Student: The target is Mini-ribonuclease 3 from Eubacteriales: MNCEELNLTLSCNEAKQLNPLVLAYIGDAAYEIFVRTYLLNKNINLNAHKLHVKGIKYVNAHAQSEYMKRLMDKISEEEIGIFKRGRNAKSPTVPKNANVTEYRMATGFETLLGYLHISGQKERLKEIFEFIIGEGEV

The starting binder is a nanobody: DVQLQESGGGLVQAGGSLRLSCAASGSFSSFEFVGWWRQAPGKEREFVARIDNGGPTRLADSVKGRFTISIDSAENTLALQMNRLKPEDTAVYYCFAFSDDMYWGQGTQVTVSS

Co-folded model of the target and the binder:
């Protein structure tokens, strides 16, 4: 394996053919990296534990669901379609005691981010991340 | 296909109140969430208030304590009670509903004069 295999970028059509839960899998990681980097920049002297605790407020299912609900007027018809595929995907496991509605919204949110990531839409991801920063903690 | 129609907009002096209503062709109780967004001249549309299925409400920080959102199940209307209005509340207010699809109303103008 070489480093080029770590930089997979698909066309939009190819990315749309992936299972939405696979896109959510990628989107979870992409969002986590953004949140961790943002929080480190804001809090350069905090240890990893304190950074992790702050990060939970952004990455938990409740927060992702809230950000997605506030994004509804800022995403294209194509992006809405991708989000809905993730939200409506049948998950093999839903965590016990999870709010099912929030979990589905969060999965749709991550599916959208994963789609944008794997299709190389870096400027679009930046726009969405900047919106989330502007909304602050939910 | 759901149709949303806003009413109750108008001109009001600062400090005054208005009540917006949104009628839907389908039951509001069938949506995952419903709410109000607004767009001031030259600005992006922004969130105002939301009711999630099961009853929790969310309000934008700029309207907390002044606005109240509710559903009248008997009349099947979504309402936004706006008190202590400020000139910065001047905007077109849009009714929104989400289930498997997104539905927007055409908007109603609210103008708050100083």
């Amino acid at each position: 394996m070489n480093c080029e295999e770590l930089n997979l970028t698909l066309s939009c059509n190819e990315a749309k053919q992936l299972n939405p839960l696979v896109l959510a899998y990628i989107g979870d990681a992409a969002y986590e990296i953004f949140v961790r980097t943002y929080l480190l920049n804001k809090n350069i002297n905090l240890n990893a534990h304190k950074l992790h605790v702050k990060g939970i407020k952004y990455v938990n299912a409740h927060a992702q669901s809230e950000y997605m609900k506030r994004l509804m007027d800022k995403i294209s018809e194509e992006e809405i379609g991708i989000f809905k595929r993730g939200r409506n995907a049948k998950s093999p496991t839903v965590p016990k005691n999870a709010n099912v509605t929030e979990y589905r919204m969060a999965t749709g949110f991550e599916t959208l981010l994963g789609y944008l990531h794997i299709s190389g839409q870096k400027e679009r991801l930046k726009e969405i991340f900047e919106f989330i920063i502007g909304e602050g903690e939910v | 296909d759901v149709q949303l129609q806003e009413s109750g907009g108008g001109l009001v002096q600062a400090g005054g109140s208005l009540r917006l209503s949104c009628a839907a062709s389908g039951s509001f109780s069938s949506f995952e969430f419903v709410g109000w967004w607004r767009q001031a001249p030259g600005k992006e549309r922004e969130f105002v208030a939301r009711i999630d299925n099961g009853g929790p409400t969310r309000l934008a920080d700029s309207v907390k304590g002044r606005f109240t959102i509710s559903i009248d199940s008997a009349e099947n209307t979504l309402a936004l009670q706006m008190n202590r209005l400020k000139p910065e509340d001047t905007a077109v207010y849009y009714c929104f509903a989400f289930s498997d699809d997104m539905y927007w109303g055409q908007g109603t103008q609210v103008t708050v004069s100083s």

Tutor: All structures and effects on binding here are computed, reflecting a prediction model's judgment of the interface rather than measurements.

Student: Numbering each chain sequentially, what does the binder's CDR3 mutation F96W do?

Tutor: It is predicted to impair binding severely. Binder F96 rests against target M72, and with tryptophan the nanobody has no reliable placement. The larger ring probably does not fit there.

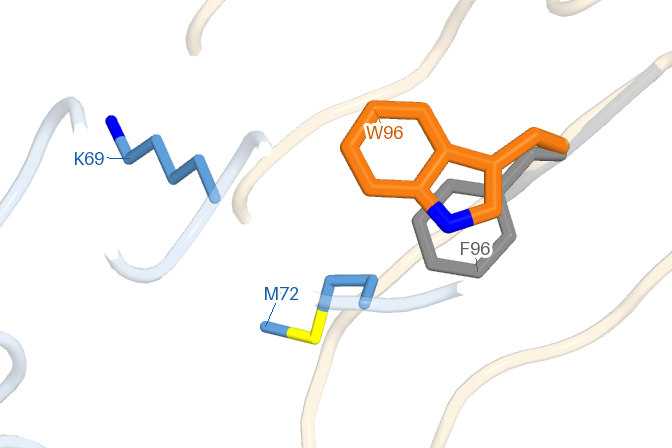
F96W overlaid on the earlier pose near target K69 and M72, with the old side chain gray, the new one orange and target residues blue. The close-ups each come from a single predicted structure, whose polar contacts are dashed; only those that persist from model to model count as bonds in the text.

Student: What about R50H in CDR2 with F98M in CDR3?

Tutor: The pair ranks lower than the starting design. Binder R50 forms a salt bridge with target E66 and lies against K69, while binder F98 contacts target M72 and R87. The variant's pose is uncertain, and either mutation could be responsible.

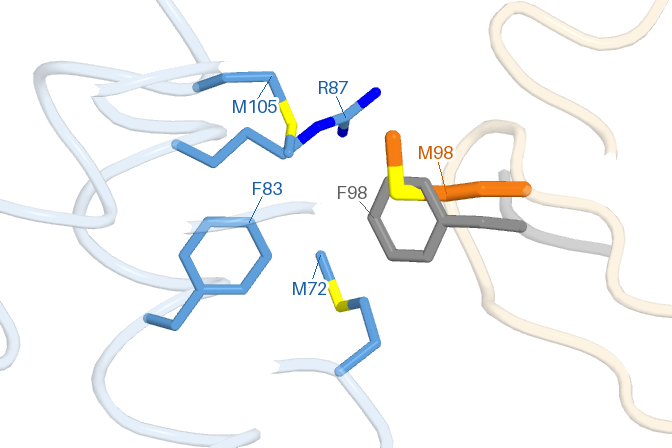
F98M beside target M72, F83, R87 and M105.

Student: How do R58G in CDR2 and S99N in CDR3 fare?

Tutor: They are predicted to improve binding, and both enter the best design so far. Binder R58 has a hydrogen bond to target H62 and a salt bridge to E66, whereas glycine only grazes target E66 and R70. Binder S99 brushes target R87, and asparagine makes no lasting contact.

Elsewhere, binder E44 loses its salt bridge to target K74, and binder R45 its packing against target D73. Binder R50 is no longer near the target's positive R70, which may ease repulsion, but the contacts do not clearly explain the gain.

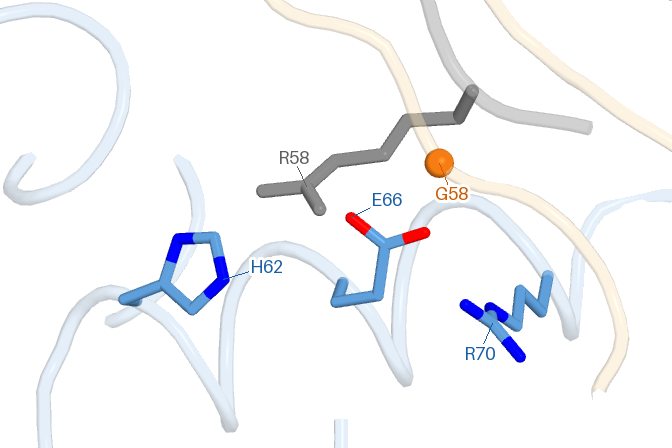
R58G with target H62, E66 and R70.

Student: What happens with R50E on that design?

Tutor: It is predicted to be very damaging. Binder R50 pairs with target E66, despite sitting near the positive K69, and with glutamate no dependable pose emerges. Placing a negative charge against E66 is a plausible cause.

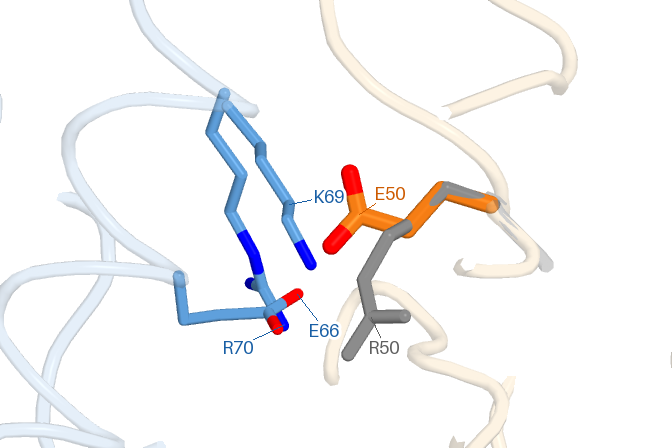
R50E superimposed on the earlier pose, with target E66, K69 and R70.

Student: And E32F in CDR1 with L59H in CDR2?

Tutor: This variant is predicted to bind worse. Binder E32 makes a salt bridge with target R87 and touches T101 and M105, while phenylalanine only leans on R87. Binder position 59 skims target R70 with either residue, so the lost glutamate contacts are the likelier cause.

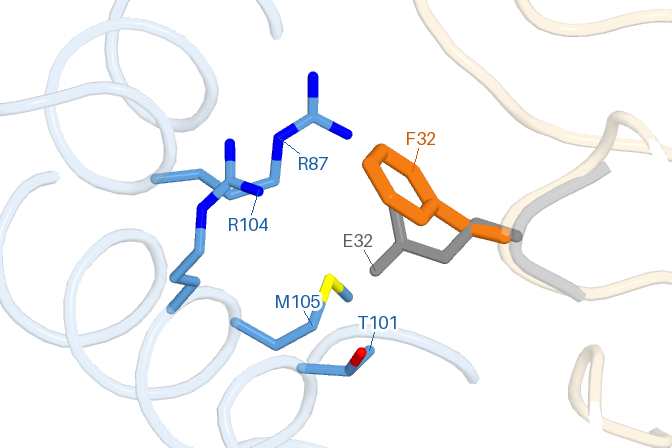
E32F among target R87, T101, R104 and M105.

Student: What comes of F33I in CDR1 together with G58S?

Tutor: They rank far lower. Binder F33 lies against target K69 and M72, but isoleucine reaches only K69. Serine at binder position 58 hardly meets the target, much like glycine. Other contacts shift too, with binder R50 again near target R70 and binder W37 no longer against it. Losing the hydrophobic contact with M72 may matter, though this trial cannot isolate it.

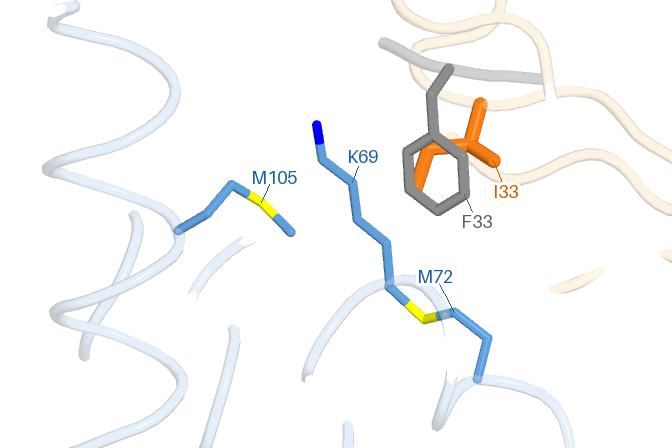
F33I near target K69, M72 and M105.

Student: What if F33Y is paired with F98R?

Tutor: Predicted binding is much worse. Both binder phenylalanines touch target M72, and F98 also meets target F83 and R87. The variant cannot be placed with confidence. A hydroxyl and a positive charge may suit this largely greasy patch poorly, but their effects cannot be separated.

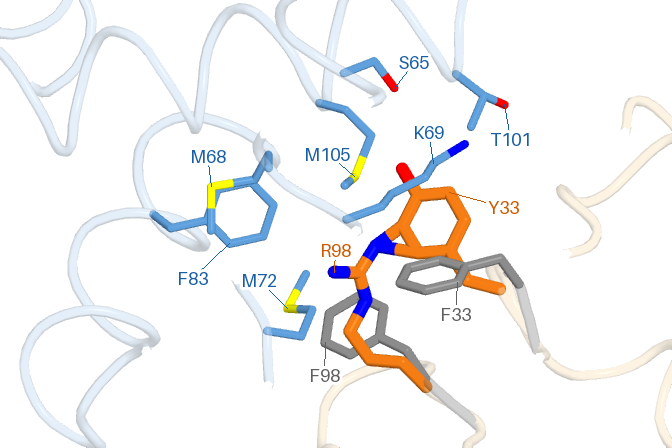
F98R and F33Y laid onto the earlier pose, with target S65, M68, K69, M72, F83, T101 and M105.

Student: What does F33L do alone?

Tutor: It is predicted to be very harmful. With leucine replacing the ring that covers target K69 and M72, there is no convincing pose. Hydrophobicity alone seems insufficient here, and the flat shape of phenylalanine probably matters.

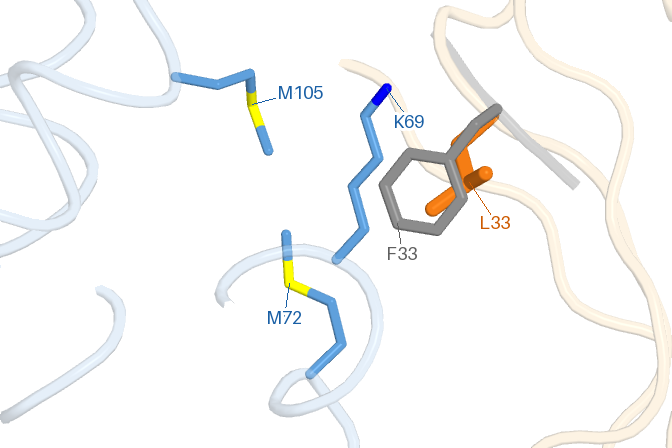
F33L beside target K69, M72 and M105.

Student: How about D52P in CDR2 with D100T in CDR3?

Tutor: Together they are predicted to impair binding greatly. Binder D52 forms a salt bridge with target K69. Binder D100 forms one with target R87 and has a backbone hydrogen bond with K84. The variant has no settled pose, perhaps because both charges are gone or because proline distorts the loop.

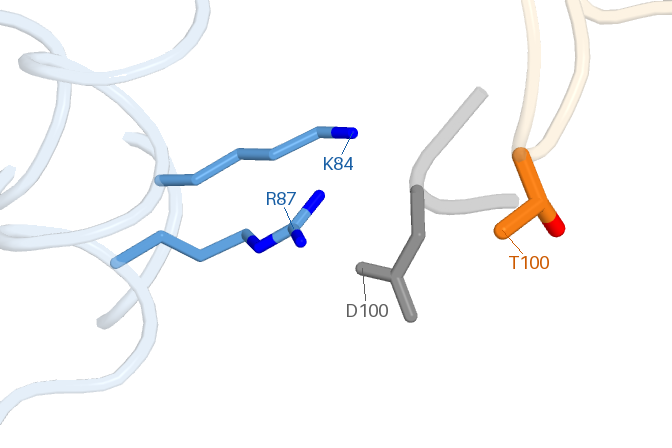
D100T with target K84 and R87.

Student: And F33Y combined with F96Y?

Tutor: That trial ranks far lower. Both original binder rings press on target M72, and the tyrosine version has no trustworthy placement. Burying a hydroxyl without a partner is costly, which could explain trouble at either position.

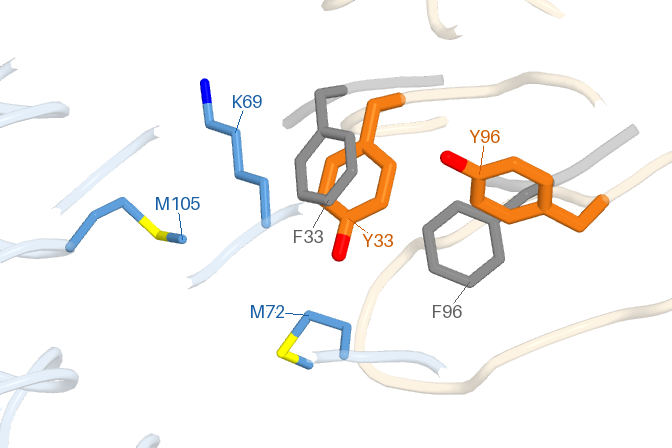
F33Y and F96Y near target K69, M72 and M105.

Student: What is the result of F33L with D52E?

Tutor: It is predicted to bind far worse than the best design so far. Binder F33 and D52 both engage target K69, and glutamate keeps the negative charge, yet the pose is unresolved. F33L alone already ranks far lower, so this says little about D52E.

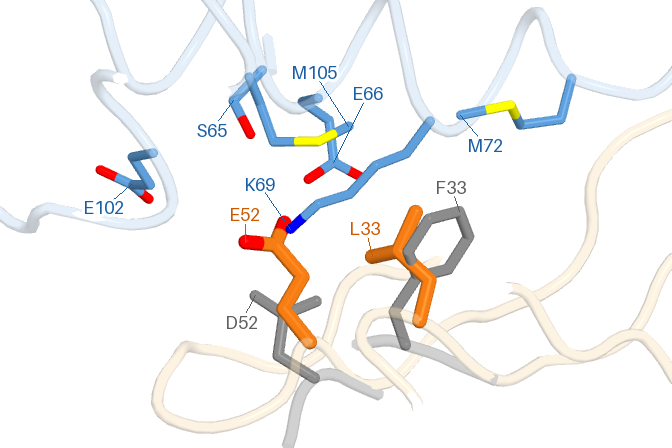
F33L and D52E overlaid on the earlier pose, with target S65, E66, K69, M72, E102 and M105.

Student: What about F96N with F98Y?

Tutor: The combination is predicted to be highly damaging. Binder F96 and F98 both contact target M72, and the variant yields no reliable pose. Small, polar asparagine probably gives up hydrophobic packing, though the tyrosine may contribute too.

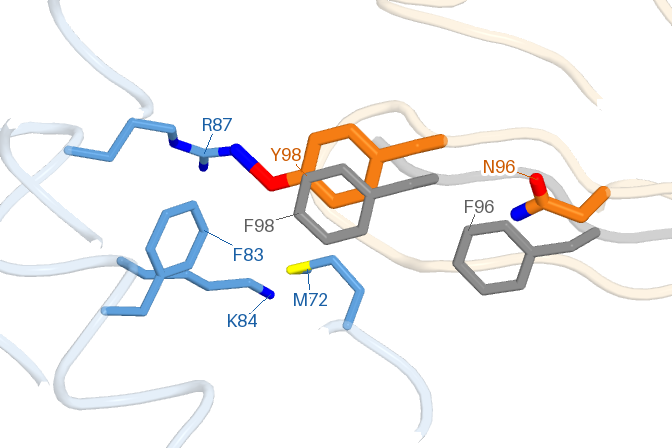
F98Y and F96N beside target M72, F83, K84 and R87.

Student: How does M102K in CDR3 fare?

Tutor: It is predicted to be helpful and joins the best design so far. Binder M102 simply rests on target M72. Lysine keeps that contact, reaches target I80, and hydrogen-bonds to the backbone of target M72 and I75. Its carbon chain apparently stands in for methionine while its amine finds exposed carbonyls at the end of a helix. Binder R45 also gains a salt bridge with target D73, while binder F98 loses contact with target R87.

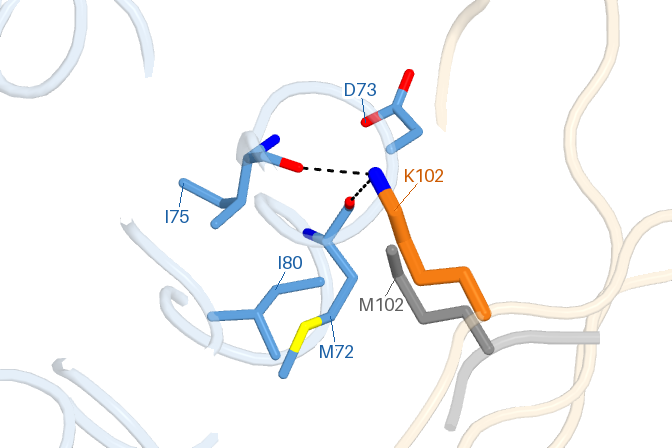
M102K with target M72, D73, I75 and I80.

Student: What do R50F and P56E do together in CDR2?

Tutor: They rank higher, so both are carried forward. Binder F50 gives up arginine's salt bridge but lies against target E66 and K69, with no positive charge to repel K69. Binder P56 has no steady contact, whereas glutamate hydrogen-bonds to target H62, despite the target's acidic E66 and E102 nearby. Binder K102 adds a hydrogen bond to the backbone of target D73, and binder R45 loses its salt bridge there. Neither mutation can take the credit alone.

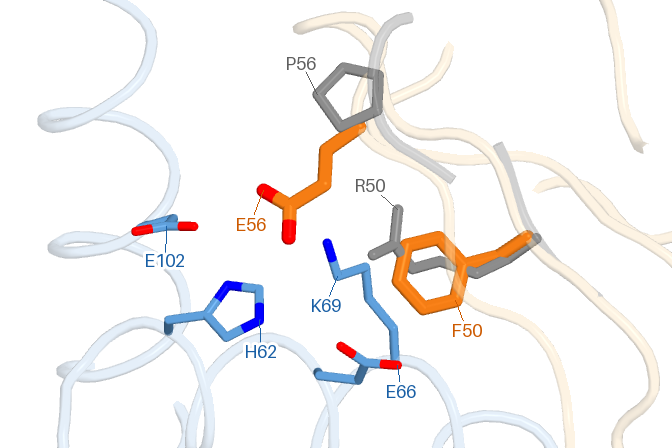
R50F and P56E among target H62, E66, K69 and E102.

Student: What if that glutamate then changes, with E56Y?

Tutor: The mutation is predicted to be tolerated, ranking about the same, so E56 stays. Tyrosine packs against target H62 and E66 and hydrogen-bonds to both, while removing the like-charge pairing. The contacts do not explain why this brings no gain.

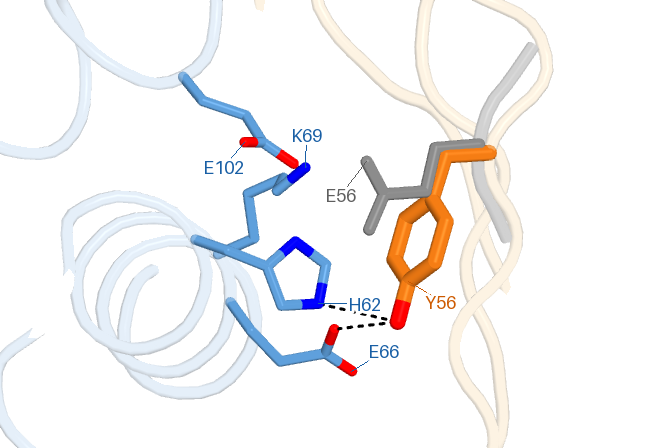
E56Y near target H62, E66, K69 and E102.

Student: And E32Q with L59A?

Tutor: They are predicted to be harmless but no better, and are not kept. Binder Q32 replaces the salt bridge to target R87 with a hydrogen bond and still touches target M105. Binder position 59 retains its backbone hydrogen bond with target R70, which apparently does not need leucine. Binder K64 also comes near the like-charged R70.

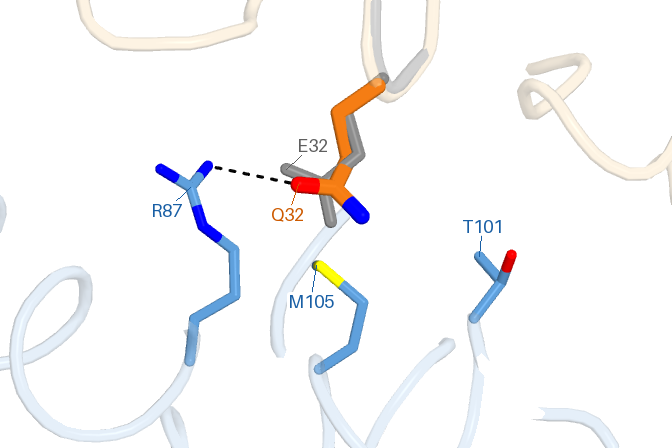
E32Q beside target R87, T101 and M105.

Student: Which design is best overall?

Tutor: The one carrying R58G, S99N, M102K, R50F and P56E. It is predicted to bind far better than the start, with a confidently modelled interface: DVQLQESGGGLVQAGGSLRLSCAASGSFSSFEFVGWWRQAPGKEREFVAFIDNGGETGLADSVKGRFTISIDSAENTLALQMNRLKPEDTAVYYCFAFNDDKYWGQGTQVTVSS

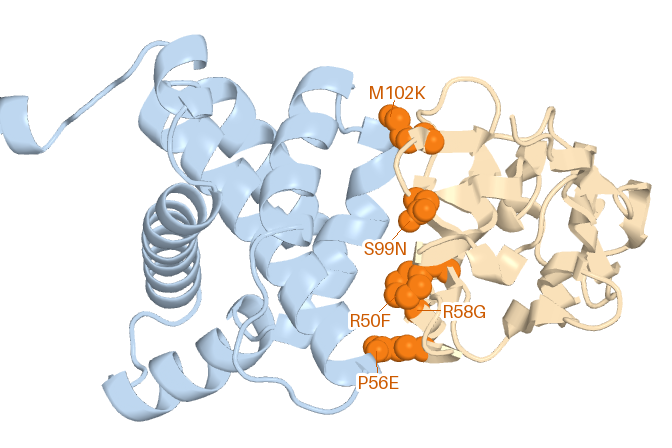
The whole final complex, with the target pale blue, the binder pale orange and side chains that differ from the start as orange spheres.

Student: What does this target want from a binder?

Tutor: The predictions favor binder phenylalanines at 33, 96 and 98, gathered around target M72. Single mutations support F33 and F96, while F98 changes only in pairs. Beside them, they favor lysine at 102, which combines packing with hydrogen bonds to the target backbone.

Around that core, the best design keeps binder D52 and D100 opposite target K69 and R87, with framework W37, F47 and W104 against target R70 and D73. Binder F50 with E56, and G58 with N99, are favored as pairs. There is latitude for glutamate or tyrosine at 56, and apparently for glutamate or glutamine at 32 as a polar partner for target R87.

The predictions argue against leucine at binder position 33, tryptophan at 96 and a negative charge at 50. Less directly, they discourage making the core rings polar or removing the acids at 52 and 100 together.